# Fitting a helical minibinder to an HxlR family regulator

The site on this HxlR family transcriptional regulator from Micromonospora poses a problem of mixed chemistry. A nonpolar patch rich in leucine lies among glutamines and charged side chains. A binder has to cover the patch while accommodating its polar neighbours, which are costly to take out of water unless they find new partners.

Target sequence: MHYRLSSVQACSLARALDVIGDRWTLLIVRDALQGTTRFDGFLRSLGISRNILTDRLNTLIGVGVLDRVPYQDRPTRHEYHLTDRGRELLPVVLAVTQWGDRHLAARQQPEQRVGRRPGPDARSRWRPRATSS

Starting binder, 93 residues: MALLRTLEELYREFRARGEAYARTFVEFGSVIIDRALEEALEEGNIEAAERVLEIQRRAIELLRSMGDSENARFLVEQAERLRREFEEYRRRR

The predicted pose of the binder on its target:
């Protein structure tokens, strides 16, 4: 039986936290906003367990934040795409990140500014004239 | 073009919220800029590629206007790399 904060707290913040109030969900949304669409992509980025990721993705689909879309038939494989409702979480992710940067970044030692920087080799996936599509 | 759309929304948020969000914009948005340009070029969508680079340029100008030379420098280095990539793509069309 899953505890729902909103059943004992009559406010919209509590209702939101029932969806996004765990350790992983906003990180999943961040990755989706940055273009991650596939299960293994989320796994690699977050180091989250498969069971937890499955549960969080199903919750996000159930509340209309993500759509699950097939992209392959044999075997069937799916992508997870933000809906318009899900994209409205962008300002939320930004605000939480900024608060963390402002108040918690000093706990990272010393001149480290690397945290979640994109990989320095993002160019390693560049393919000159790779597409004619 | 979900990534270009996200980049546009992110830039709008950065403009609205100001310098307190500069580091957040750069860390979050630089990933999107790279991937959106890659996506646009892979699809042959020159208009989208130009729009990605235009948003990046405006972000650099905004950071400079705030005196945030460190974050501006980071995006300038990215922009120099991506501009060369885009110019190579265009020369081969």
């Amino acid at each position: 039986m899953h505890y729902r904060l909103s059943s004992v707290q009559a406010c919209s913040l509590a209702r939101a936290l029932d969806v996004i109030g765990d350790r992983w969900t906003l990180l999943i949304v961040r990755d989706a906003l940055q273009g991650t669409t596939r299960f293994d992509g989320f796994l690699r980025s977050l180091g989250i367990s498969r069971n937890i990721l499955t549960d969080r993705l199903n919750t996000l689909i159930g509340v209309g934040v993500l759509d699950r879309v097939p992209y392959q038939d044999r075997p069937t494989r799916h992508e997870y795409h933000l809906t318009d409702r899900g994209r409205e979480l962008l300002p939320v992710v930004l605000a939480v990140t900024q608060w963390g940067d402002r108040h918690l970044a000093a706990r990272q030692q010393p001149e480290q500014r690397v945290g979640r920087r994109p990989g320095p080799d993002a160019r390693s996936r560049w393919r000159p004239r790779a597409t004619s599509s | 073009m979900a990534l270009l759309r996200t980049l546009e929304e992110l830039y709008r948020e950065f403009r609205a919220r100001g310098e307190a969000y500069a580091r957040t914009f750069v860390e979050f948005g630089s990933v999107i800029i790279d991937r959106a340009l890659e996506e646009a070029l892979e699809e042959g969508n020159i208009e989208a590629a130009e729009r990605v680079l235009e948003i990046q340029r405006r972000a650099i100008e905004l950071l400079r206007s705030m005196g945030d030379s460190e974050n501006a420098r980071f995006l300038v280095e990215q922009a120099e790399r991506l501009r060369r990539e885009f110019e190579e793509y265009r020369r081969r069309r």

Every structure and every effect on binding described here is a computed prediction, not a measurement. Each variant is made from the template, the best design so far, and compared with it. Substitutions always refer to the binder.

## 1. R17->E

Binder R17, in helix 1, only grazes target P91. Placed in the template, R17->E shifts predicted binding unfavorably and is dropped.

The glutamate finds no lasting partner, and as the binder repositions, its Y21 loses contact with target A95. The charge reversal may act indirectly, through the way the helices sit on the target.

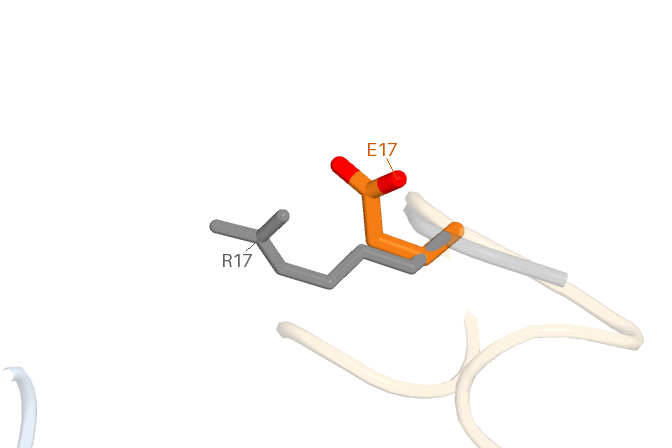
R17->E, with the old binder laid onto the new pose and no target residue near enough to draw; close-ups show the old side chain in gray, the new in orange and target residues in blue. Each close-up shows one of several predicted models, with close polar atoms joined by dashes; a bond that most other predictions lack is treated as absent in the text.

## 2. Y89->F

Here Y89->F is examined, at a helix 4 position with no stable target contact. Predicted binding is essentially unaffected, and the template stays.

Phenylalanine makes no lasting contact either, so the missing hydroxyl probably has no role at the interface.

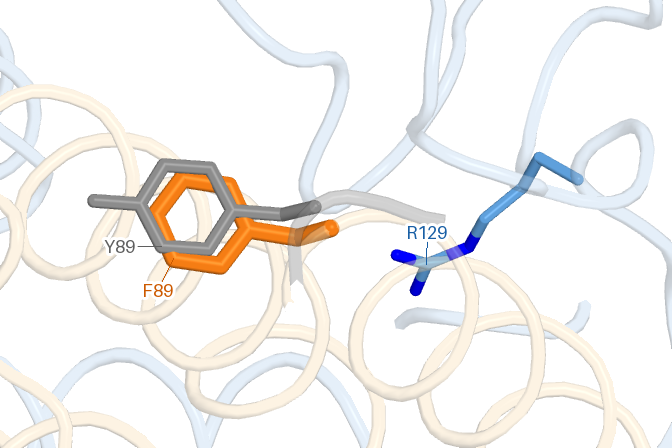
Y89->F, shown with target R129.

## 3. D34->M, E70->K and R91->A

Binder E70, in helix 4, forms a salt bridge with target R113, while binder D34 and R91 have no regular partners on the target. This variant is predicted to perform on par with the template and is not kept.

None of the new residues engages the target. The salt bridge disappears at no net cost, which suggests that it contributes little, as is common for exposed ion pairs.

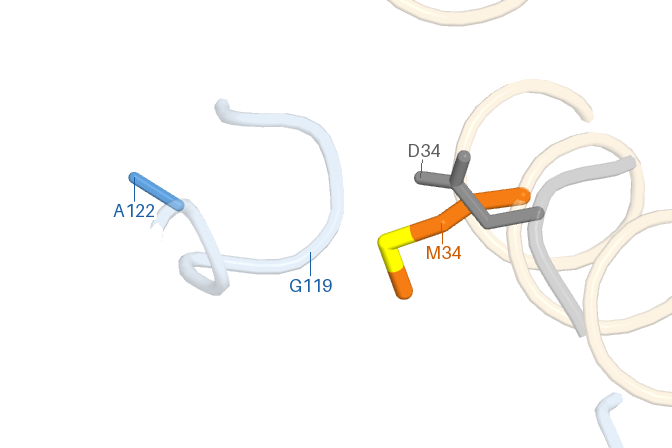
D34->M, shown with target G119 and A122.

## 4. F28->M

Binder F28, in helix 2, nestles among target R30, L33, Q34, L90 and L94, with a backbone hydrogen bond to Q34. In the model, F28->M seems not to matter for binding, and phenylalanine stays.

Methionine retains only the packing against target L33, Q34 and L90. A flexible nonpolar chain apparently fills enough of this space to stand in for the ring.

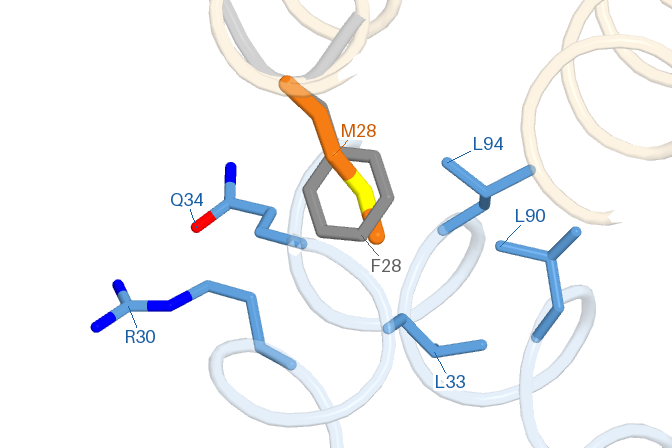
F28->M among target R30, L33, Q34, L90 and L94, with the old binder laid onto the new pose.

## 5. E13->F

Binder E13, in helix 1, lies against target P91 and L94. With E13->F, the predicted interaction is reinforced, and this variant becomes the template.

Phenylalanine touches the same residues, and in the adjusted pose binder A20 gains a backbone hydrogen bond to target Q98. Proline and leucine side chains offer a carboxylate nothing to replace its water, so a nonpolar ring is probably the better match. The same neighbours can be worth more when the chemistry facing them changes.

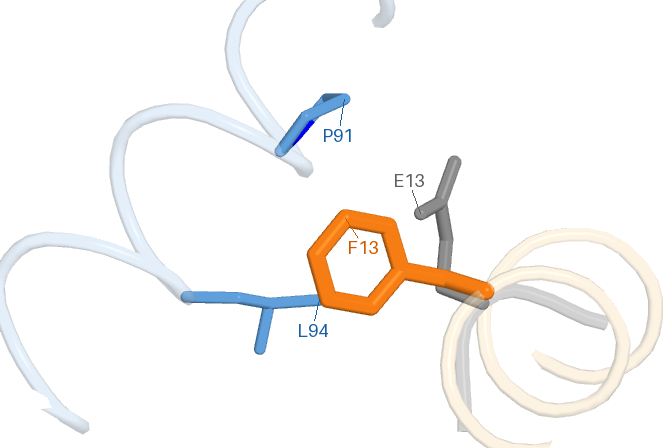
E13->F, shown with target P91 and L94.

## 6. E9->L, L10->M and V31->A

Binder E9 forms a salt bridge with target R87, binder L10 rests on target L94, and binder V31 on target Q34. Together, the substitutions shift predicted binding very unfavorably, and the template stands.

Leucine still reaches target R87 but cannot pair with its charge. Methionine keeps the contact with target L94, while alanine hardly reaches target Q34. Removing an acid beside the arginine and thinning the packing may both contribute, but their effects cannot be separated.

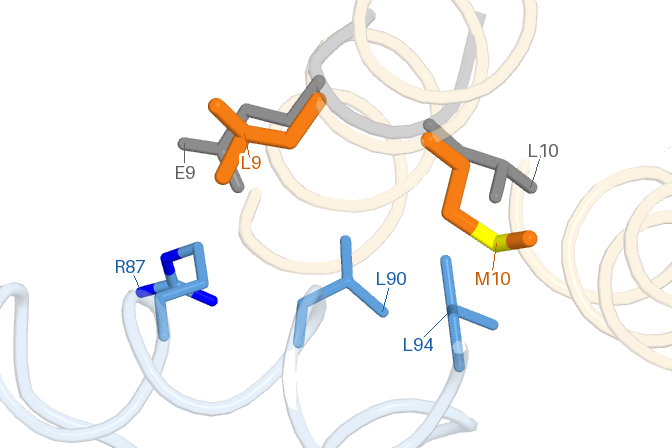
L10->M and E9->L, shown with target R87, L90 and L94.

## 7. E9->L, R35->D and E38->D

Here E9->L is examined in different company. Besides the bridge from binder E9 to target R87, the template has a hydrogen bond from R35 to the backbone of target Q34, and its E38 brushes target R123. Predicted binding is greatly diminished, and the variant is discarded.

Leucine again leans on target R87, binder D35 loses the hydrogen bond, and binder D38 has no partner. Aspartate is short and cannot donate a hydrogen bond as arginine does. E9->L is a suspect because it recurs in large losses, though it is not tested alone.

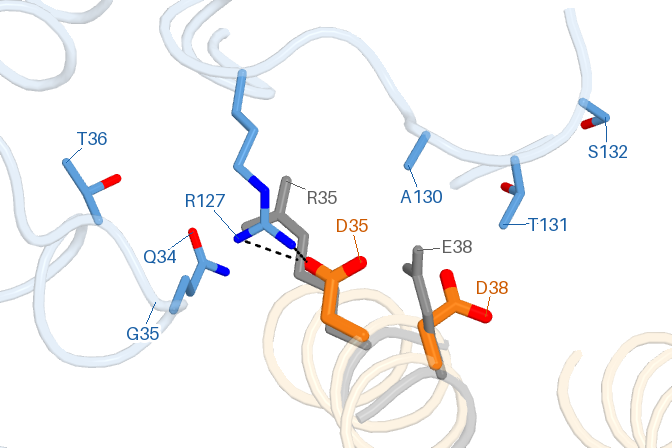
R35->D and E38->D, with target residues including Q34, G35, T36 and R127.

## 8. F13->W

Binder F13 covers target P91 and L94. The F13->W variant is predicted to perform worse than the template, so phenylalanine remains.

Tryptophan holds only target L94. Binder Y21 also comes away from target L94 and A95, and binder T24 from target L94. The larger ring probably pushes helix 2 off the patch, suggesting a size limit at position 13.

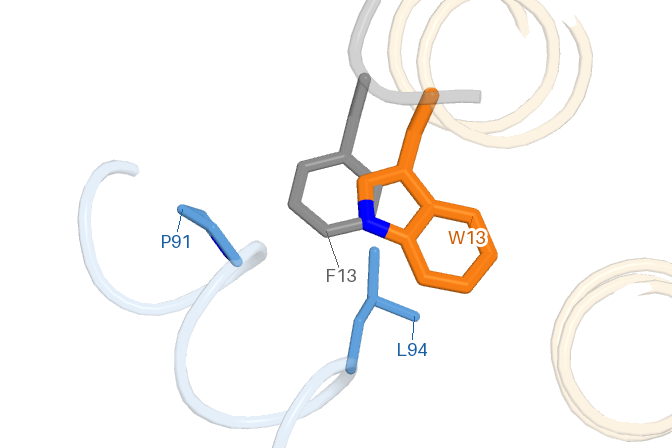
F13->W, shown with target P91 and L94.

## 9. Y89->W

Binder Y89 has no persistent contact with the target. Y89->W seems to make no difference to computed binding and is not adopted.

Tryptophan is likewise unengaged. As with phenylalanine, the likely reason is that this position lies outside the interface.

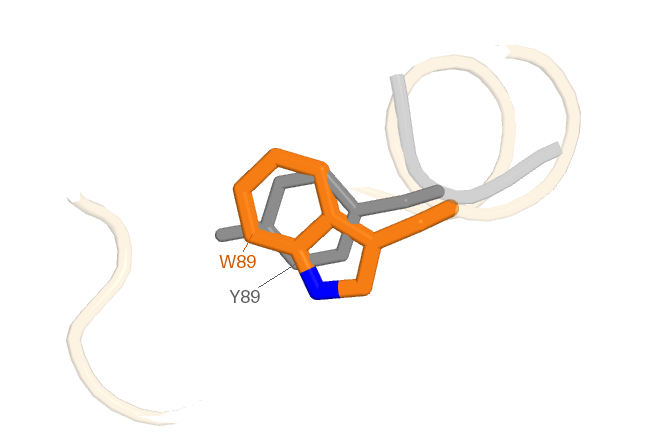
Y89->W, with the old binder laid onto the new pose and no target residue near enough to draw.

## 10. A2->W, A20->T and Y21->N

Binder A2 skims target R87, binder A20 makes its backbone hydrogen bond to target Q98, and binder Y21 spans target L94, A95 and Q98. These substitutions undermine the predicted interaction and are left behind.

Tryptophan gains packing against target L82 and R87, and binder R35 now meets target W126. However, the threonine and asparagine scarcely reach target Q98, and binder T24 leaves target L94. Losses on the central patch plausibly outweigh the gains at its edge.

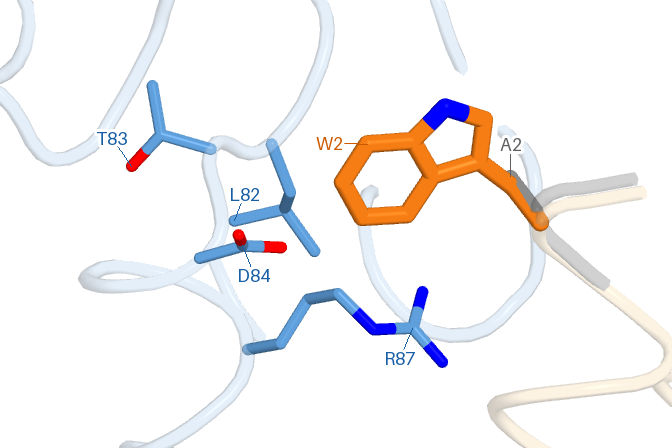
A2->W, shown with target L82, T83, D84 and R87.

## 11. T24->R, V31->S and R35->L

Binder T24 sits against target L94 and T97 and hydrogen-bonds to target D101, while binder V31 and R35 both engage target Q34. Placed in the template, the substitutions shift predicted binding sharply for the worse, and none is kept.

The model finds no reliable placement for this binder, so new contacts cannot be described. Arginine may be too bulky for the threonine's space, and the other changes may loosen the hold on target Q34.

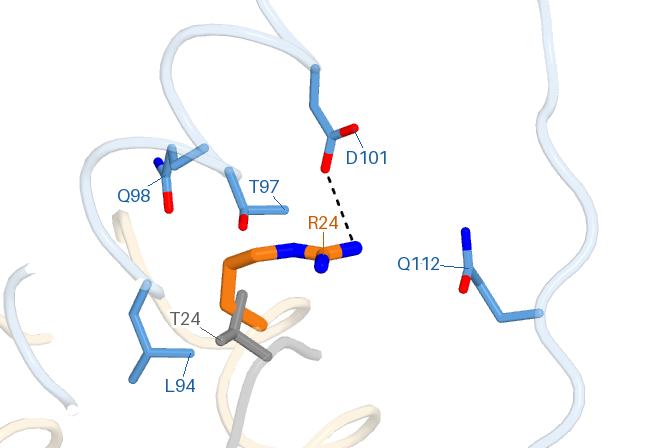
T24->R, shown with target L94, T97, Q98, D101 and Q112.

## 12. E38->L

Here E38->L is examined, where helix 2 lightly touches target R123. Predicted binding is about the same, and the template is retained.

Leucine settles against target W126. That residue lies in the arginine-rich end of the chain, which may be too mobile for such a contact to be worth much.

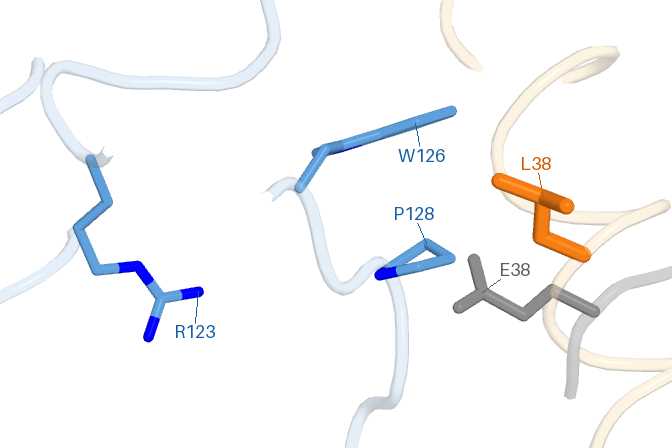
E38->L, shown with target R123, W126 and P128.

## 13. E9->D, Y21->F and I32->V

Binder E9 pairs with target R87, binder Y21 covers target L94, A95 and Q98, and binder I32 meets target Q34. The variant's predicted performance is level with the template, which stays.

Aspartate only grazes target R87 and L90, phenylalanine keeps target L94, and valine keeps target Q34. New hydrogen bonds join the backbone of binder A2 to target R87, and binder T6 to the backbone of target L33. These may offset the losses, or the conservative changes may simply preserve the chemistry that matters.

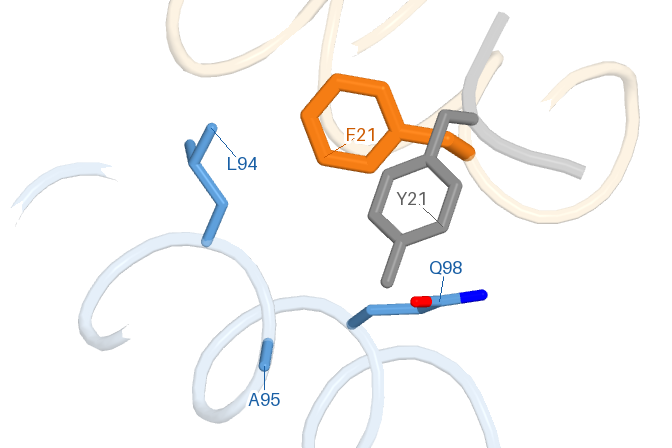
Y21->F, shown with target L94, A95 and Q98.

## 14. T6->N, L10->A and E27->K

Binder T6 hydrogen-bonds to target R87, binder L10 touches target L94, and binder E27 sits near the like charge of target D101. Owing to these substitutions, the modelled interaction is strengthened, and all three enter the template.

Asparagine hydrogen-bonds to the backbone of target L33, alanine rests on target L90, and lysine forms a salt bridge with target D101. Binder T24 also gains target Q98, while binder E9 loses its bridge to target R87 and binder R23 leaves target D101. Turning repulsion into attraction is an appealing explanation, but the refitting of helix 1 could matter as much.

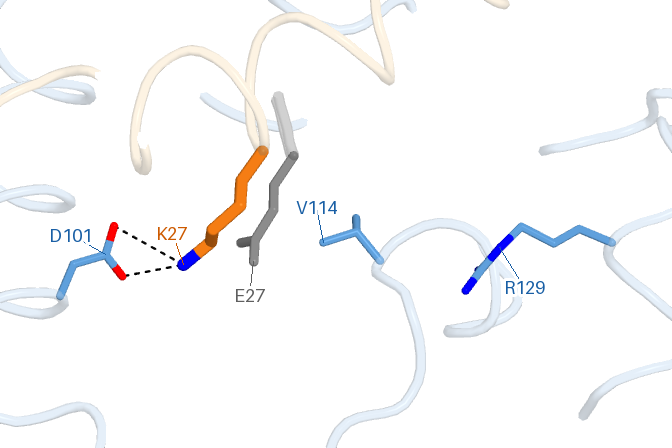
E27->K, shown with target D101, V114 and R129.

## 15. R5->N, A10->D and I32->V

Binder R5 lies against target R87 despite their shared charge, binder A10 against target L90, and binder I32 against target Q34. In the template, this combination moves predicted binding far in the unfavorable direction and is rejected.

No dependable pose emerges. A10->D is a plausible cause, since it would press a carboxylate against leucine, and I32->V has been tolerated in another combination. R5->N cannot be excluded.

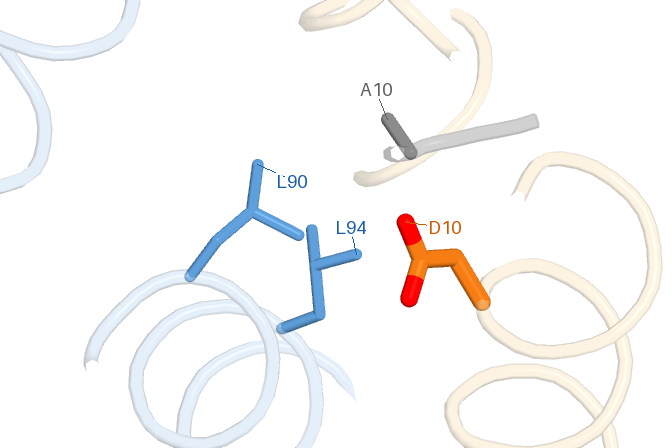
A10->D with target L90 and L94, the variant being laid onto the template's pose.

## 16. N45->D

Here N45->D is examined, in a binder loop with no sustained target contact. Computed binding is effectively unchanged, and asparagine stays.

Aspartate also finds no partner, so its charge presumably faces water.

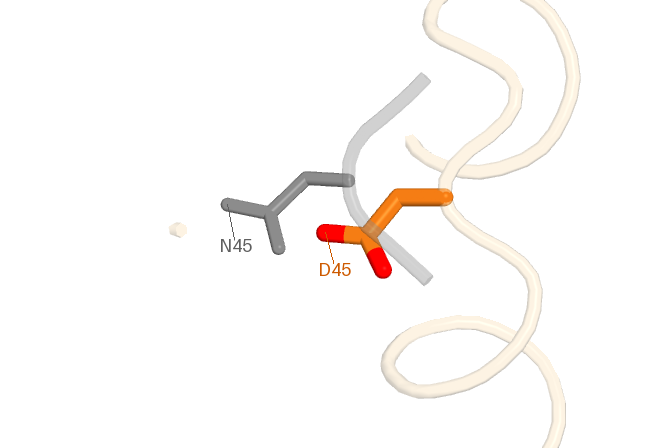
N45->D, with no target residue near enough to draw.

## 17. E85->D

Binder E85, in helix 4, does not consistently touch the target. The E85->D variant is predicted to match the template and is not carried forward.

The shorter acid keeps the charge and remains unengaged, so the target probably encounters much the same surface.

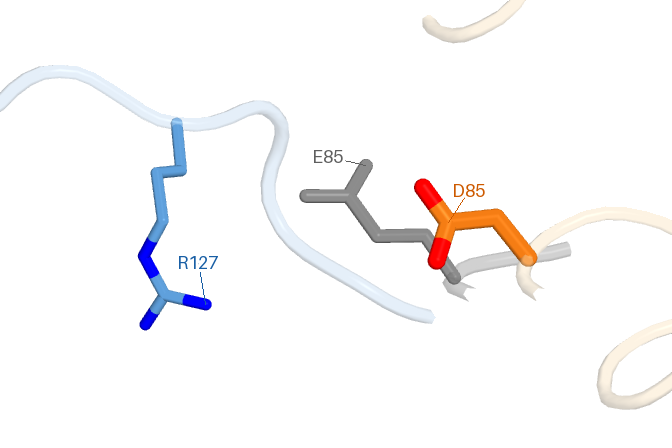
E85->D, shown with target R127.

## 18. Y21->L

Binder Y21 lies across target L94, A95 and Q98. Y21->L seems to hurt predicted binding, and tyrosine is retained.

Leucine keeps target L94 and Q98 but misses A95, and binder A20 loses its hydrogen bond to target Q98. Phenylalanine also misses target A95 in a variant that holds level, so the flat aromatic shape may matter more than that particular contact.

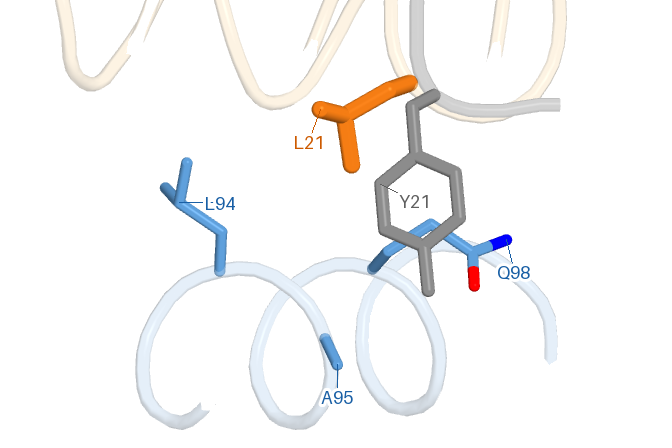
Y21->L, shown with target L94, A95 and Q98.

## What this target wants from a binder

The best design is variant 14, which carries T6->N, L10->A, E13->F and E27->K. It is predicted to bind far better than the starting design, and its interface is modelled with confidence.

Final sequence: MALLRNLEEAYRFFRARGEAYARTFVKFGSVIIDRALEEALEEGNIEAAERVLEIQRRAIELLRSMGDSENARFLVEQAERLRREFEEYRRRR

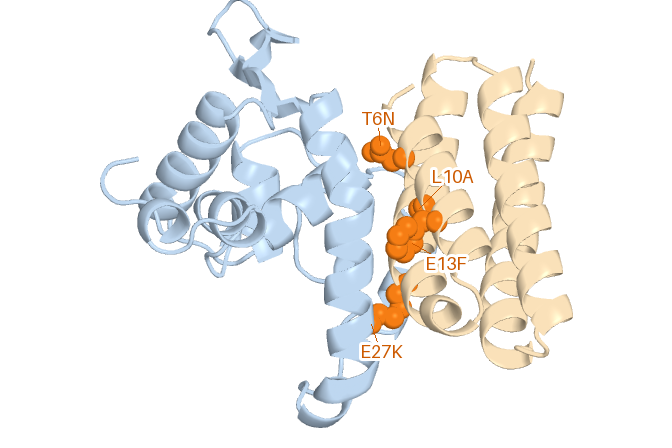
The whole final complex, with the target in pale blue, the binder in pale orange and the side chains that differ from the start as orange spheres.

The predictions favor nonpolar cover of the appropriate size over target L90, P91, L94 and A95. The clearest case is binder position 13, where phenylalanine does better than either glutamate or tryptophan. Position 21 appears to prefer an aromatic ring, and position 28 accepts phenylalanine or methionine.

Around that patch, they favor complementary polar groups. Binder K27 faces target D101 and binder N6 meets the backbone of target L33, although these are supported only as a set with the small A10. Binder T24 links the patch to target D101, while binder V31, I32 and R35 surround target Q34.

The predictions argue against excess bulk at binder position 13, glutamate at 17 and loss of the ring at 21. Less certainly, because the changes come in groups, they warn against leucine at 9, an acid at 10, arginine at 24, a smaller side chain at 31 and loss of the hydrogen bond donor at 35. The substitutions tried alone at 38, 45, 85 and 89 bring no predicted benefit, which points to the target-facing surfaces of helices 1 and 2 around the patch as the place to match size and charge.